# Reading a nanobody interface on a bacterial lipocalin-type protein, edit by edit

The surface in question is a patch on a bacterial lipocalin/cytosolic fatty-acid binding domain-containing protein. The nanobody covers a helical stretch with Leu31 and Asp32, strand residues Trp61 and Gln66, and loops carrying Glu28, Glu30, Glu63 and Lys95 to Asn98. It is a mixed surface: acidic on one side, with an aromatic residue and polar groups further along.

Everything below is computed, poses and outcomes alike; a model's score, not a lab assay, decides whether a mutant counts as stronger or weaker.

Target sequence: MKKLILGLYLSLFSLGCASMDYTHTVSEVELDRFMKKWYVIAGRLTFMEKGCHNAVEDYTWNEKKQRIDIDFYFNKDSFDGKIKKIPQKAWIKNKTTNAHWKVSPFWPLKFDYLVVALADDYSWTAIGVPNQKYLWIMADHWEMDDEKLSEIIEEIKLKGYNVNEVNRVPQKW

Starting nanobody: QVQLQESGGGLVQPGGSLRLSCAASGSISRLSKVGWYRQPPGKQREWVATITRRGWTMYADSVKGRFAISRDNAKNTVYLQMNDLKPEDTAVYYCNAYRGGRQSWGQGTQVTVSS

Folding the sequences together gives this model.
């Protein structure tokens, strides 16, 4: 019995160690509710986002181009720091769920964007990538207390996404 | 759960037009989106077009410029206007709707494009 249980754990561990991509998303994103301003509350962010303050992702549906226009901006290193803007374009890959996008900061670069978690009232969301290297926790209001943030992080963890080294993004508006 | 009933399918010549209707048992203004899918003979079901609650439309590349999705909230009906039909548009067309993360499917309507 112990040998069988150990064998099962090793099999499951070996599959995980074979670099299986994370593919889970919420079952539906209502696009017209999701296309709004999102404040980046916390995450494991890219190198270009290091030291960001007041990071905002503002999503607009471009019906003519059939895409999402992303207005991403932040202050570098302090609330009074130089404003950095990284406009991006995104296309919905999974048209059934709207929860998997391809995001491009410039041609020909494209990244997977996964809606890992989303509040029922659309007050917050968690965004991941298949290799789990990055995580963005975003909200429709810039203030979030530590208890609420901890609840969100636990929900993401229960969905099997890596939540190590999640840091707050300073927000002051 | 919303019930959906498609109609308007039929036999049509290449280059012809059809308008499909998807009648809903309840208010479509409360649906997060309504879509059309199709299943060609011997192939998997594929996405065709979507209309959101706010009226935003999306189309598969294969139908862009030929098909138009619209809705009439007063009649609780979503339409798919299909123009310049081609033999490859032959399929069973299904209506699909979302409410609160739940899907509903219609029974389908056959569209045949043949000379």
């Amino acid at each position: 019995m112990k040998k069988l249980i150990l064998g099962l754990y090793l099999s499951l561990f070996s599959l995980g160690c074979a670099s299986m991509d994370y593919t889970h998303t919420v079952s539906e994103v209502e696009l017209d509710r999701f296309m709004k301003k999102w404040y980046v509350i916390a995450g494991r962010l890219t190198f270009m986002e290091k030291g960001c303050h007041n990071a905002v992702e503002d999503y607009t549906w471009n019906e003519k181009k059939q895409r999402i226009d992303i207005d991403f901006y932040f202050n570098k290193d302090s609330f009074d720091g130089k404003i950095k803007k990284i406009p991006q374009k995104a296309w919905i890959k999974n048209k059934t769920t709207n929860a998997h996008w391809k995001v491009s900061p410039f041609w020909p670069l494209k990244f997977d964007y996964l809606v890992v978690a989303l509040a029922d009232d659309y007050s917050w969301t968690a965004i991941g990538v298949p290799n789990q290297k990055y995580l963005w926790i975003m909200a429709d209001h810039w203030e979030m207390d530590d208890e609420k943030l901890s609840e969100i992080i636990e929900e993401i963890k229960l969905k099997g996404y890596n939540v190590n080294e999640v840091n707050r993004v300073p927000q002051k508006w | 759960q919303v019930q959906l009933q498609e109609s308007g399918g039929g036999l049509v010549q290449p280059g012809g037009s059809l308008r499909l209707s998807c009648a809903a048992s309840g208010s479509i203004s409360r649906l997060s989106k309504v879509g059309w899918y199709r299943q060609p003979p011997g192939k998997q079901r594929e996405w065709v077009a979507t209309i959101t609650r706010r009226g935003w439309t999306m189309y598969a590349d294969s139908v862009k410029g030929r098909f138009a999705i619209s809705r009439d909230n007063a009649k609780n009906t979503v339409y798919l206007q299909m123009n310049d039909l081609k033999p490859e548009d032959t399929a069973v067309y299904y209506c699909n709707a979302y409410r609160g993360g739940r899907q509903s499917w219609g029974q389908g309507t056959q569209v045949t494009v043949s000379s």

Numbering simply runs along each chain as shown, so it won't match the usual antibody schemes. Each mutant is built on the current lead, meaning the best design so far.

## The CDR2 surface

The first mutant carries R53F and G55Y, both in CDR2. Binding after these edits is predicted to be much weaker, so the starting design remains the current lead. In that lead, the binder's Arg53 forms a salt bridge with the target's Glu30, and its backbone hydrogen-bonds to Asp32. Gly55 only brushes Glu63. With Phe53 and Tyr55, the model no longer settles on a trustworthy pose, so new contacts can't be read. A likely factor is that phenylalanine has no charge to offer Glu30, but the two edits aren't separated.

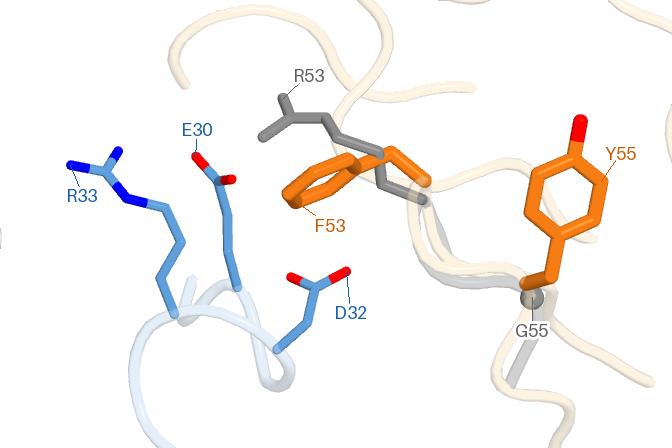
R53F and G55Y near the target's Glu30, Asp32 and Arg33, with the old side chains gray, the new ones orange and the target's residues blue. Throughout, dashed lines are the polar contacts of just the one model drawn; the discussion ignores those that don't recur across predictions.

Next is M58R, also in CDR2. The mutant is likely far looser than the current lead, which stays in place. The binder's Met58 packs against the target's Leu31, Trp61 and Gln66. Arginine at this position leaves no reliable pose to inspect. The inference is that a long, charged side chain is a poor replacement for an uncharged one that rests partly on Leu31 and Trp61.

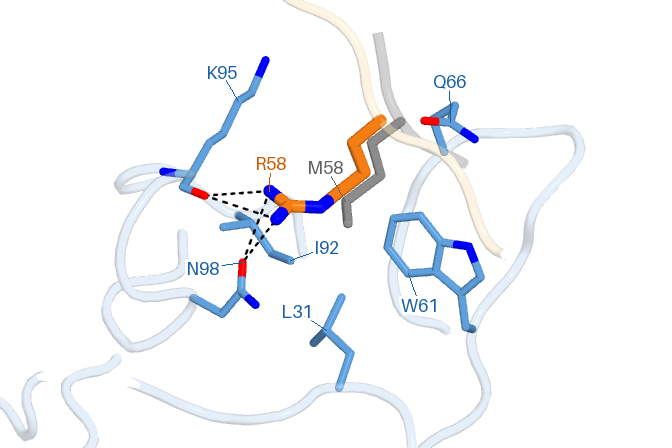
M58R, drawn with the target's Leu31, Trp61, Gln66, Ile92, Lys95 and Asn98.

## CDR3 and CDR1 along Glu28, Glu30 and Thr96

Y98M moves to CDR3. In this mutant, the bond with the target is predicted to be stronger than in the current lead, so Met98 is carried forward. Tyr98 packs on the target's Glu28, and its side chain hydrogen-bonds to the backbone of Thr96. Met98 gives up that hydrogen bond but packs on both residues. Elsewhere, the hydrogen bond from Arg53's backbone to Asp32 disappears. A plausible reading is that a flexible, apolar side chain suits this spot well enough to outweigh the lost polar contacts.

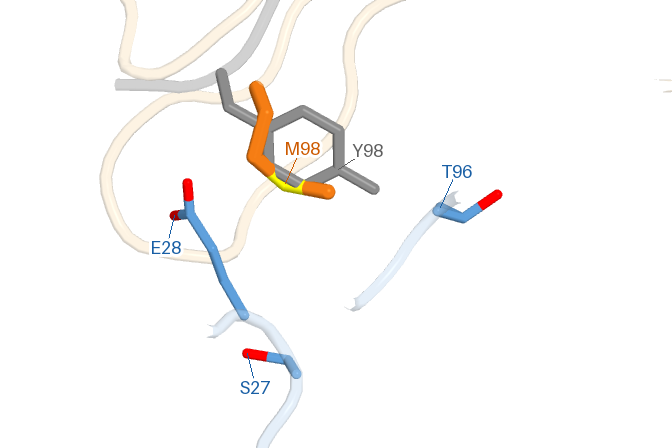
Y98M beside the target's Ser27, Glu28 and Thr96.

S32N is a small-looking edit in CDR1. According to the prediction, it makes the binder much worse at holding the target, and Ser32 is kept. Ser32 hydrogen-bonds to the target's Glu28 and packs on Glu30. Asn32 keeps both contacts and also packs on Glu28, so the contact pattern doesn't explain the large drop. Asparagine is bulkier than serine, and limited room is one possible cause, though only a tentative one.

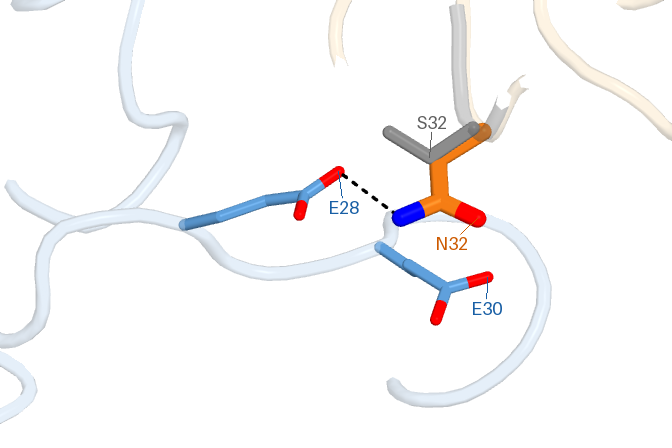
S32N facing the target's Glu28 and Glu30.

The same CDR1 position changes again in a mutant that pairs S32A with Q103L in CDR3. The predicted consequence for binding is a severe impairment, and the current lead is unchanged. Ala32 still packs on the target's Glu30 but loses the hydrogen bond to Glu28, as expected for a side chain without a hydroxyl. Leu103 packs on Thr96, which Gln103 hardly reaches, and Arg53's backbone regains its hydrogen bond to Asp32. Those gains don't rescue the mutant. The lost hydrogen bond is a reasonable suspect, but the pair alone can't prove it.

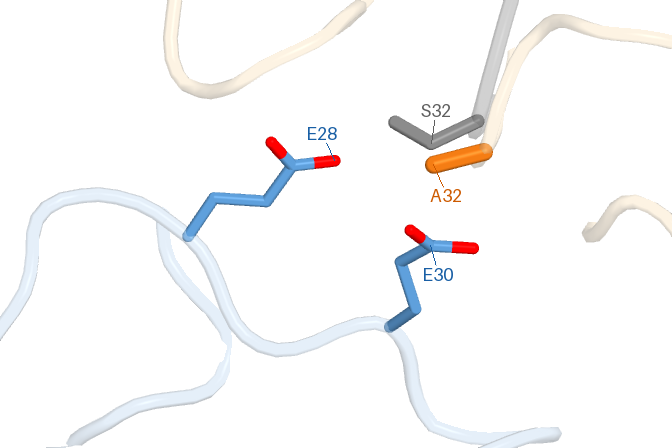
S32A with the target's Glu28 and Glu30.

Another double mutant joins M58G in CDR2 to G101D in CDR3. Once both are introduced, the design becomes a far weaker binder by prediction, and neither edit is kept. Met58 has its packing on the target's Leu31, Trp61 and Gln66, while Gly101 hydrogen-bonds to Glu28 through its backbone. The model gives no dependable placement for the mutant. Glycine has no side chain to pack with, and aspartate adds negative charge close to Glu28. Either could hurt, and the result doesn't say which matters more.

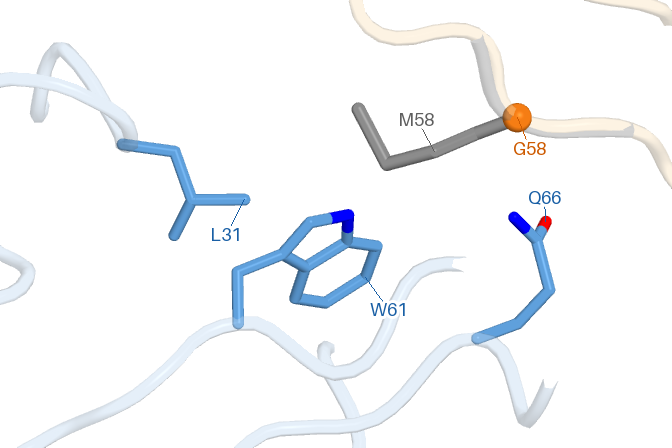
M58G, with the variant laid onto the earlier design's pose, near the target's Leu31, Trp61 and Gln66.

## Lys33 and the target's 95–98 loop

K33W replaces a CDR1 lysine with a large aromatic. Binding after this edit is predicted to be weaker, and the current lead holds. Lys33's side chain hydrogen-bonds to the backbone of the target's Lys95 and Thr96. Trp33 instead packs on Glu28, Val29 and Thr97. Around it, the binder's Tyr37 exchanges its hydrogen bond to Thr96 for packing, Met98 loses its packing on Thr96, and Gln103 gains a hydrogen bond to that residue's backbone. The likely problem is that tryptophan's added surface doesn't make up for lysine's polar contacts.

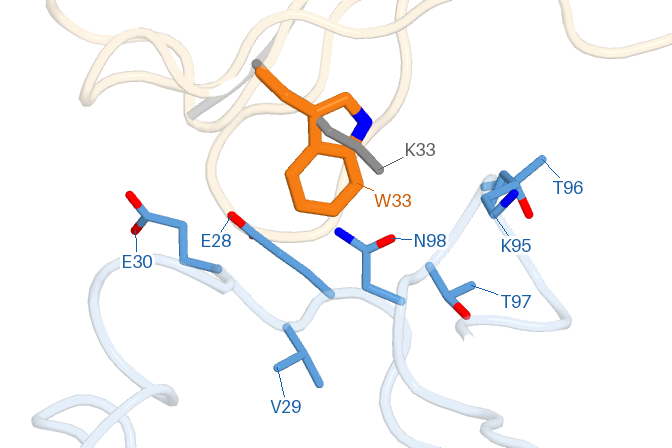
K33W among the target's Glu28, Val29, Glu30, Lys95, Thr96, Thr97 and Asn98.

K33T tries a short polar side chain at the same place. The mutant is likely looser than the current lead, so Lys33 stays. Thr33 hydrogen-bonds to the target's Asn98 but no longer to the backbone of Lys95 and Thr96. Gln103 now packs on Thr96 and Arg53's backbone bonds to Asp32 again, yet Thr57 in CDR2 loses its hydrogen bonds to Glu63 and Gln66. Threonine is polar but much shorter than lysine, which probably explains the change of partner at position 33.

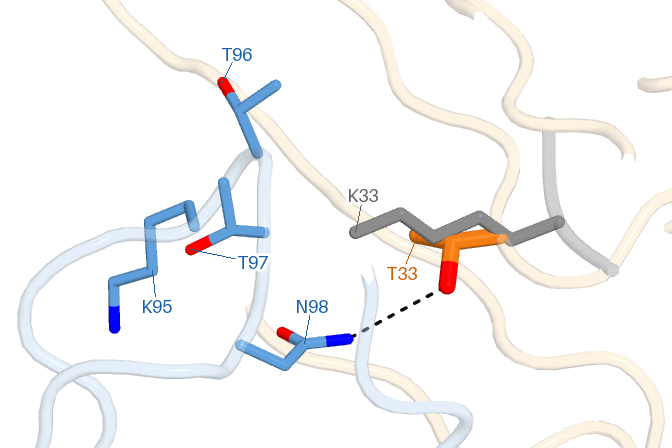
K33T with the target's Lys95, Thr96, Thr97 and Asn98.

## CDR1 and the contacts at Asp32

The next mutant combines L31F in CDR1 with R54K in CDR2. In it, the bond with the target is predicted to be stronger than in the current lead, and both edits are carried forward. The binder's residue 31 has no steady target contact as leucine or as phenylalanine. Arg54 packs on the target's Asp32 and hydrogen-bonds to it through the backbone; Lys54 keeps only the packing. Lysine does preserve the positive charge beside an acidic residue, which fits the result, but the contacts don't show where the gain comes from, nor which edit supplies it.

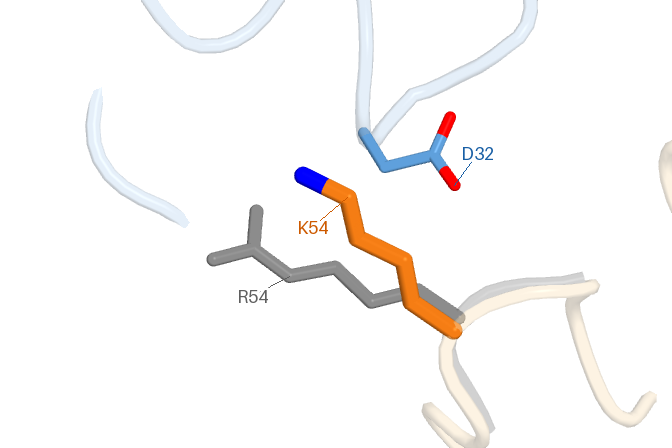
R54K next to the target's Asp32.

S32A now appears alone, on the new lead. According to the prediction, it makes the binder much worse at holding the target, so Ser32 remains. Ala32 keeps its packing on the target's Glu30 and loses the hydrogen bond to Glu28, while Lys54 gains a backbone hydrogen bond to Asp32. With no second edit to blame, the large loss belongs to S32A itself. The missing hydroxyl is the simplest explanation.

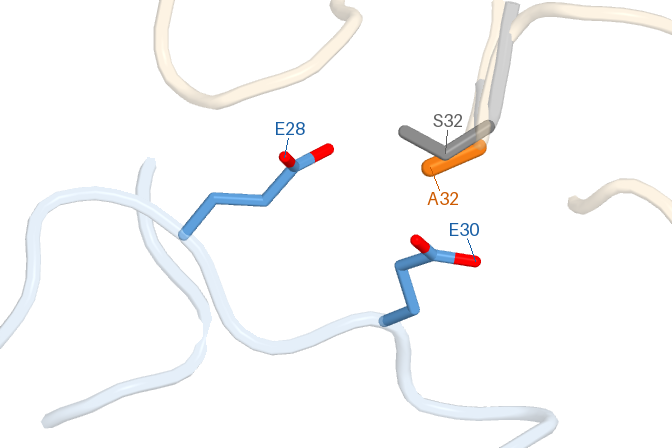
S32A by the target's Glu28 and Glu30.

V34M sits in CDR1 too. The binder is changed by this edit, but the predicted net effect on binding is nil, and the current lead is kept as it was. Neither Val34 nor Met34 has a steady contact with the target. Lys54 does pick up a backbone hydrogen bond to Asp32, without any clear benefit. Swapping one apolar side chain for another away from the target would be expected to matter little.

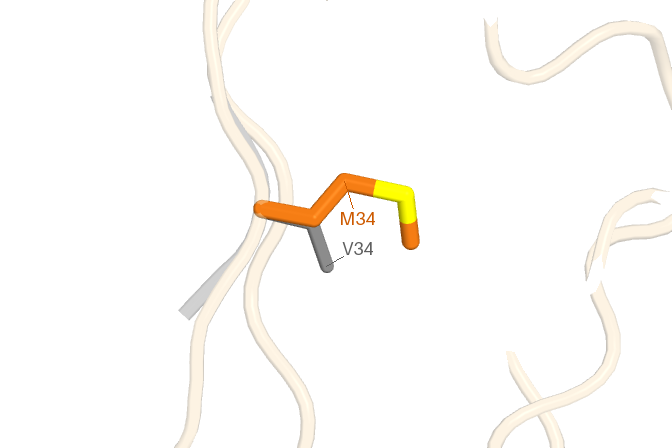
V34M, with no target residue close enough to be drawn.

K33R in CDR1 is then paired with R53S in CDR2. Once they are introduced, the design becomes a weaker binder by prediction, and both are dropped. Arg33 keeps the side-chain hydrogen bond to the backbone of the target's Thr96 but not the one to Lys95. Ser53 hydrogen-bonds to Asp32, while Arg53's salt bridge with Glu30 is gone. Serine is uncharged, so losing that ionic contact probably costs something; how much K33R adds is unknown.

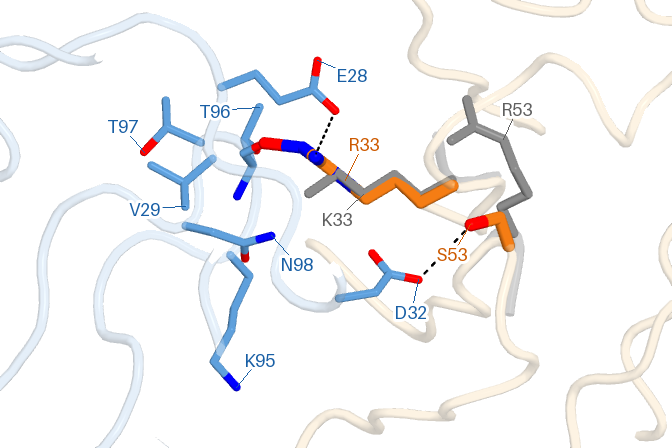
K33R and R53S with the target's Glu28, Val29, Asp32, Lys95, Thr96, Thr97 and Asn98.

## CDR2 at Trp61 and Gln66, CDR1 at Glu30

Two neighbors in CDR2 change together in M58N and Y59D. Binding after these edits is predicted to be stronger, and the pair joins the current lead. Met58 packs on the target's Leu31, Trp61 and Gln66, whereas Asn58 packs only on Trp61. Tyr59 hydrogen-bonds to Gln66 through its backbone; Asp59 keeps that bond and adds one from its side chain. Thr52 and the backbones of Arg53 and Lys54 also gain hydrogen bonds to Asp32. The extra polar contacts plausibly repay the lost packing, though the two edits can't be scored separately.

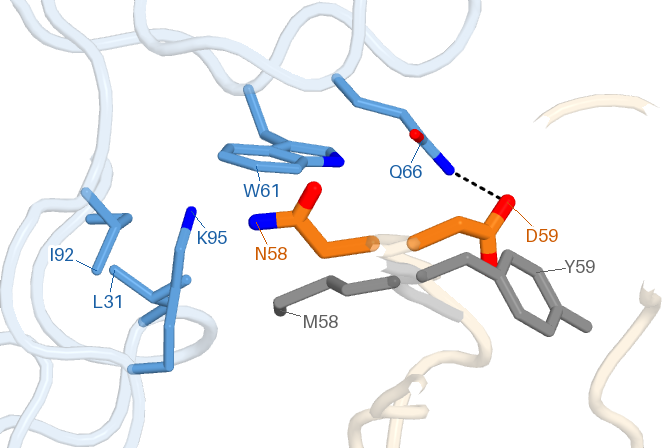
M58N and Y59D near the target's Leu31, Trp61, Gln66, Ile92 and Lys95.

S32N returns on this improved background. The mutant is likely much looser than the current lead, which keeps Ser32. Asn32 still hydrogen-bonds to the target's Glu28 and packs on Glu30, but Arg53 loses its salt bridge with Glu30. That loss may contribute here. It can't be the whole story for asparagine, because the earlier S32N mutant shows no such loss; the bulkier side chain remains a tentative common cause.

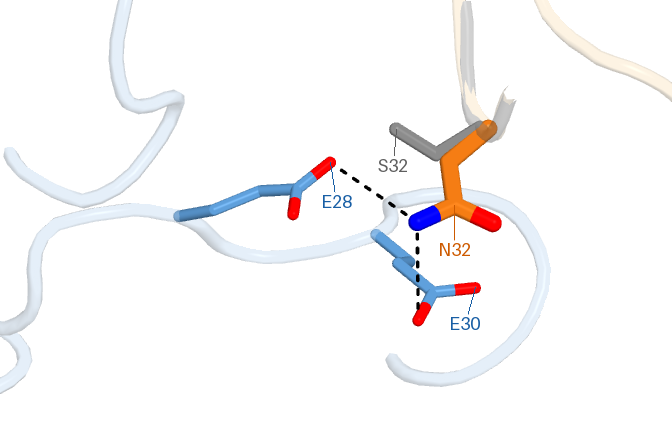
S32N with the target's Glu28 and Glu30.

The last mutant brings K54S together with D59Y, which restores the starting residue at position 59. In this mutant, the bond with the target is predicted to be far weaker than in the current lead, so neither edit stays. Lys54 packs on the target's Asp32 and bonds to it through the backbone, while Asp59 bonds to Gln66 through both backbone and side chain. The mutant yields no reliable pose. Serine removes a positive charge near Asp32, and tyrosine removes the aspartate side chain that reaches Gln66; either or both may matter.

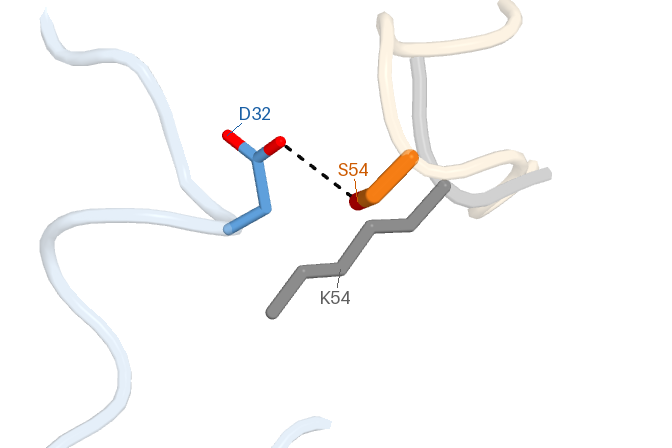
K54S beside the target's Asp32.

## The final design

The best design overall is the lead set by M58N and Y59D, which also carries Y98M, L31F and R54K. It is predicted to bind far more strongly than the starting nanobody, and its modelled interface is confident.

Final nanobody: QVQLQESGGGLVQPGGSLRLSCAASGSISRFSKVGWYRQPPGKQREWVATITRKGWTNDADSVKGRFAISRDNAKNTVYLQMNDLKPEDTAVYYCNAMRGGRQSWGQGTQVTVSS

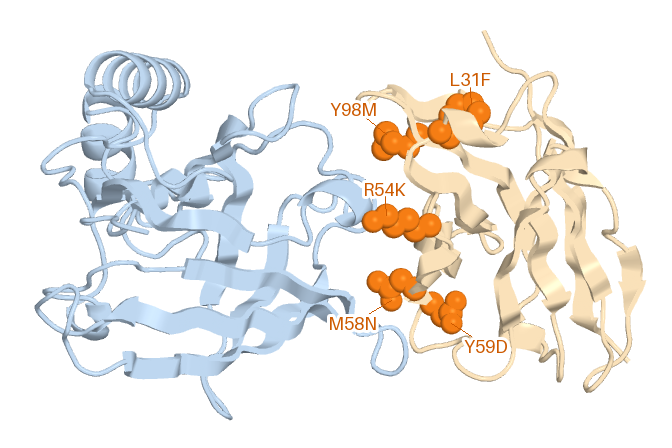
The whole final complex, with the target in pale blue, the binder in pale orange and the side chains that differ from the start as orange spheres.

## What this target wants from a binder

The predictions favor a small hydroxyl side chain at position 32, facing the target's Glu28 and Glu30. Alanine and asparagine both do much worse there, even as single edits. At position 33 they favor lysine, whose side chain reaches the backbone of Lys95 and Thr96. Tryptophan and threonine each look weaker, and arginine is tested only alongside R53S.

Near Glu30 and Asp32, positive charge at positions 53 and 54 looks worth keeping. Arginine at 53 pairs with Glu30, and lysine at 54 sits against Asp32. The replacements that remove either charge all fare worse, but always with a second edit present, so the support is suggestive.

At 58 and 59, asparagine followed by aspartate is the favored pair, touching Trp61 and Gln66. Arginine at 58 is best avoided; glycine there is doubtful, having been tried only with G101D. At 98, methionine is preferred over tyrosine, packing on Glu28 and Thr96. Position 34, which doesn't touch the target, tolerates valine or methionine equally.

The broader lesson is that counting contacts isn't enough: S32N keeps its own contacts and still falls far behind, while Y98M gives up hydrogen bonds and moves ahead.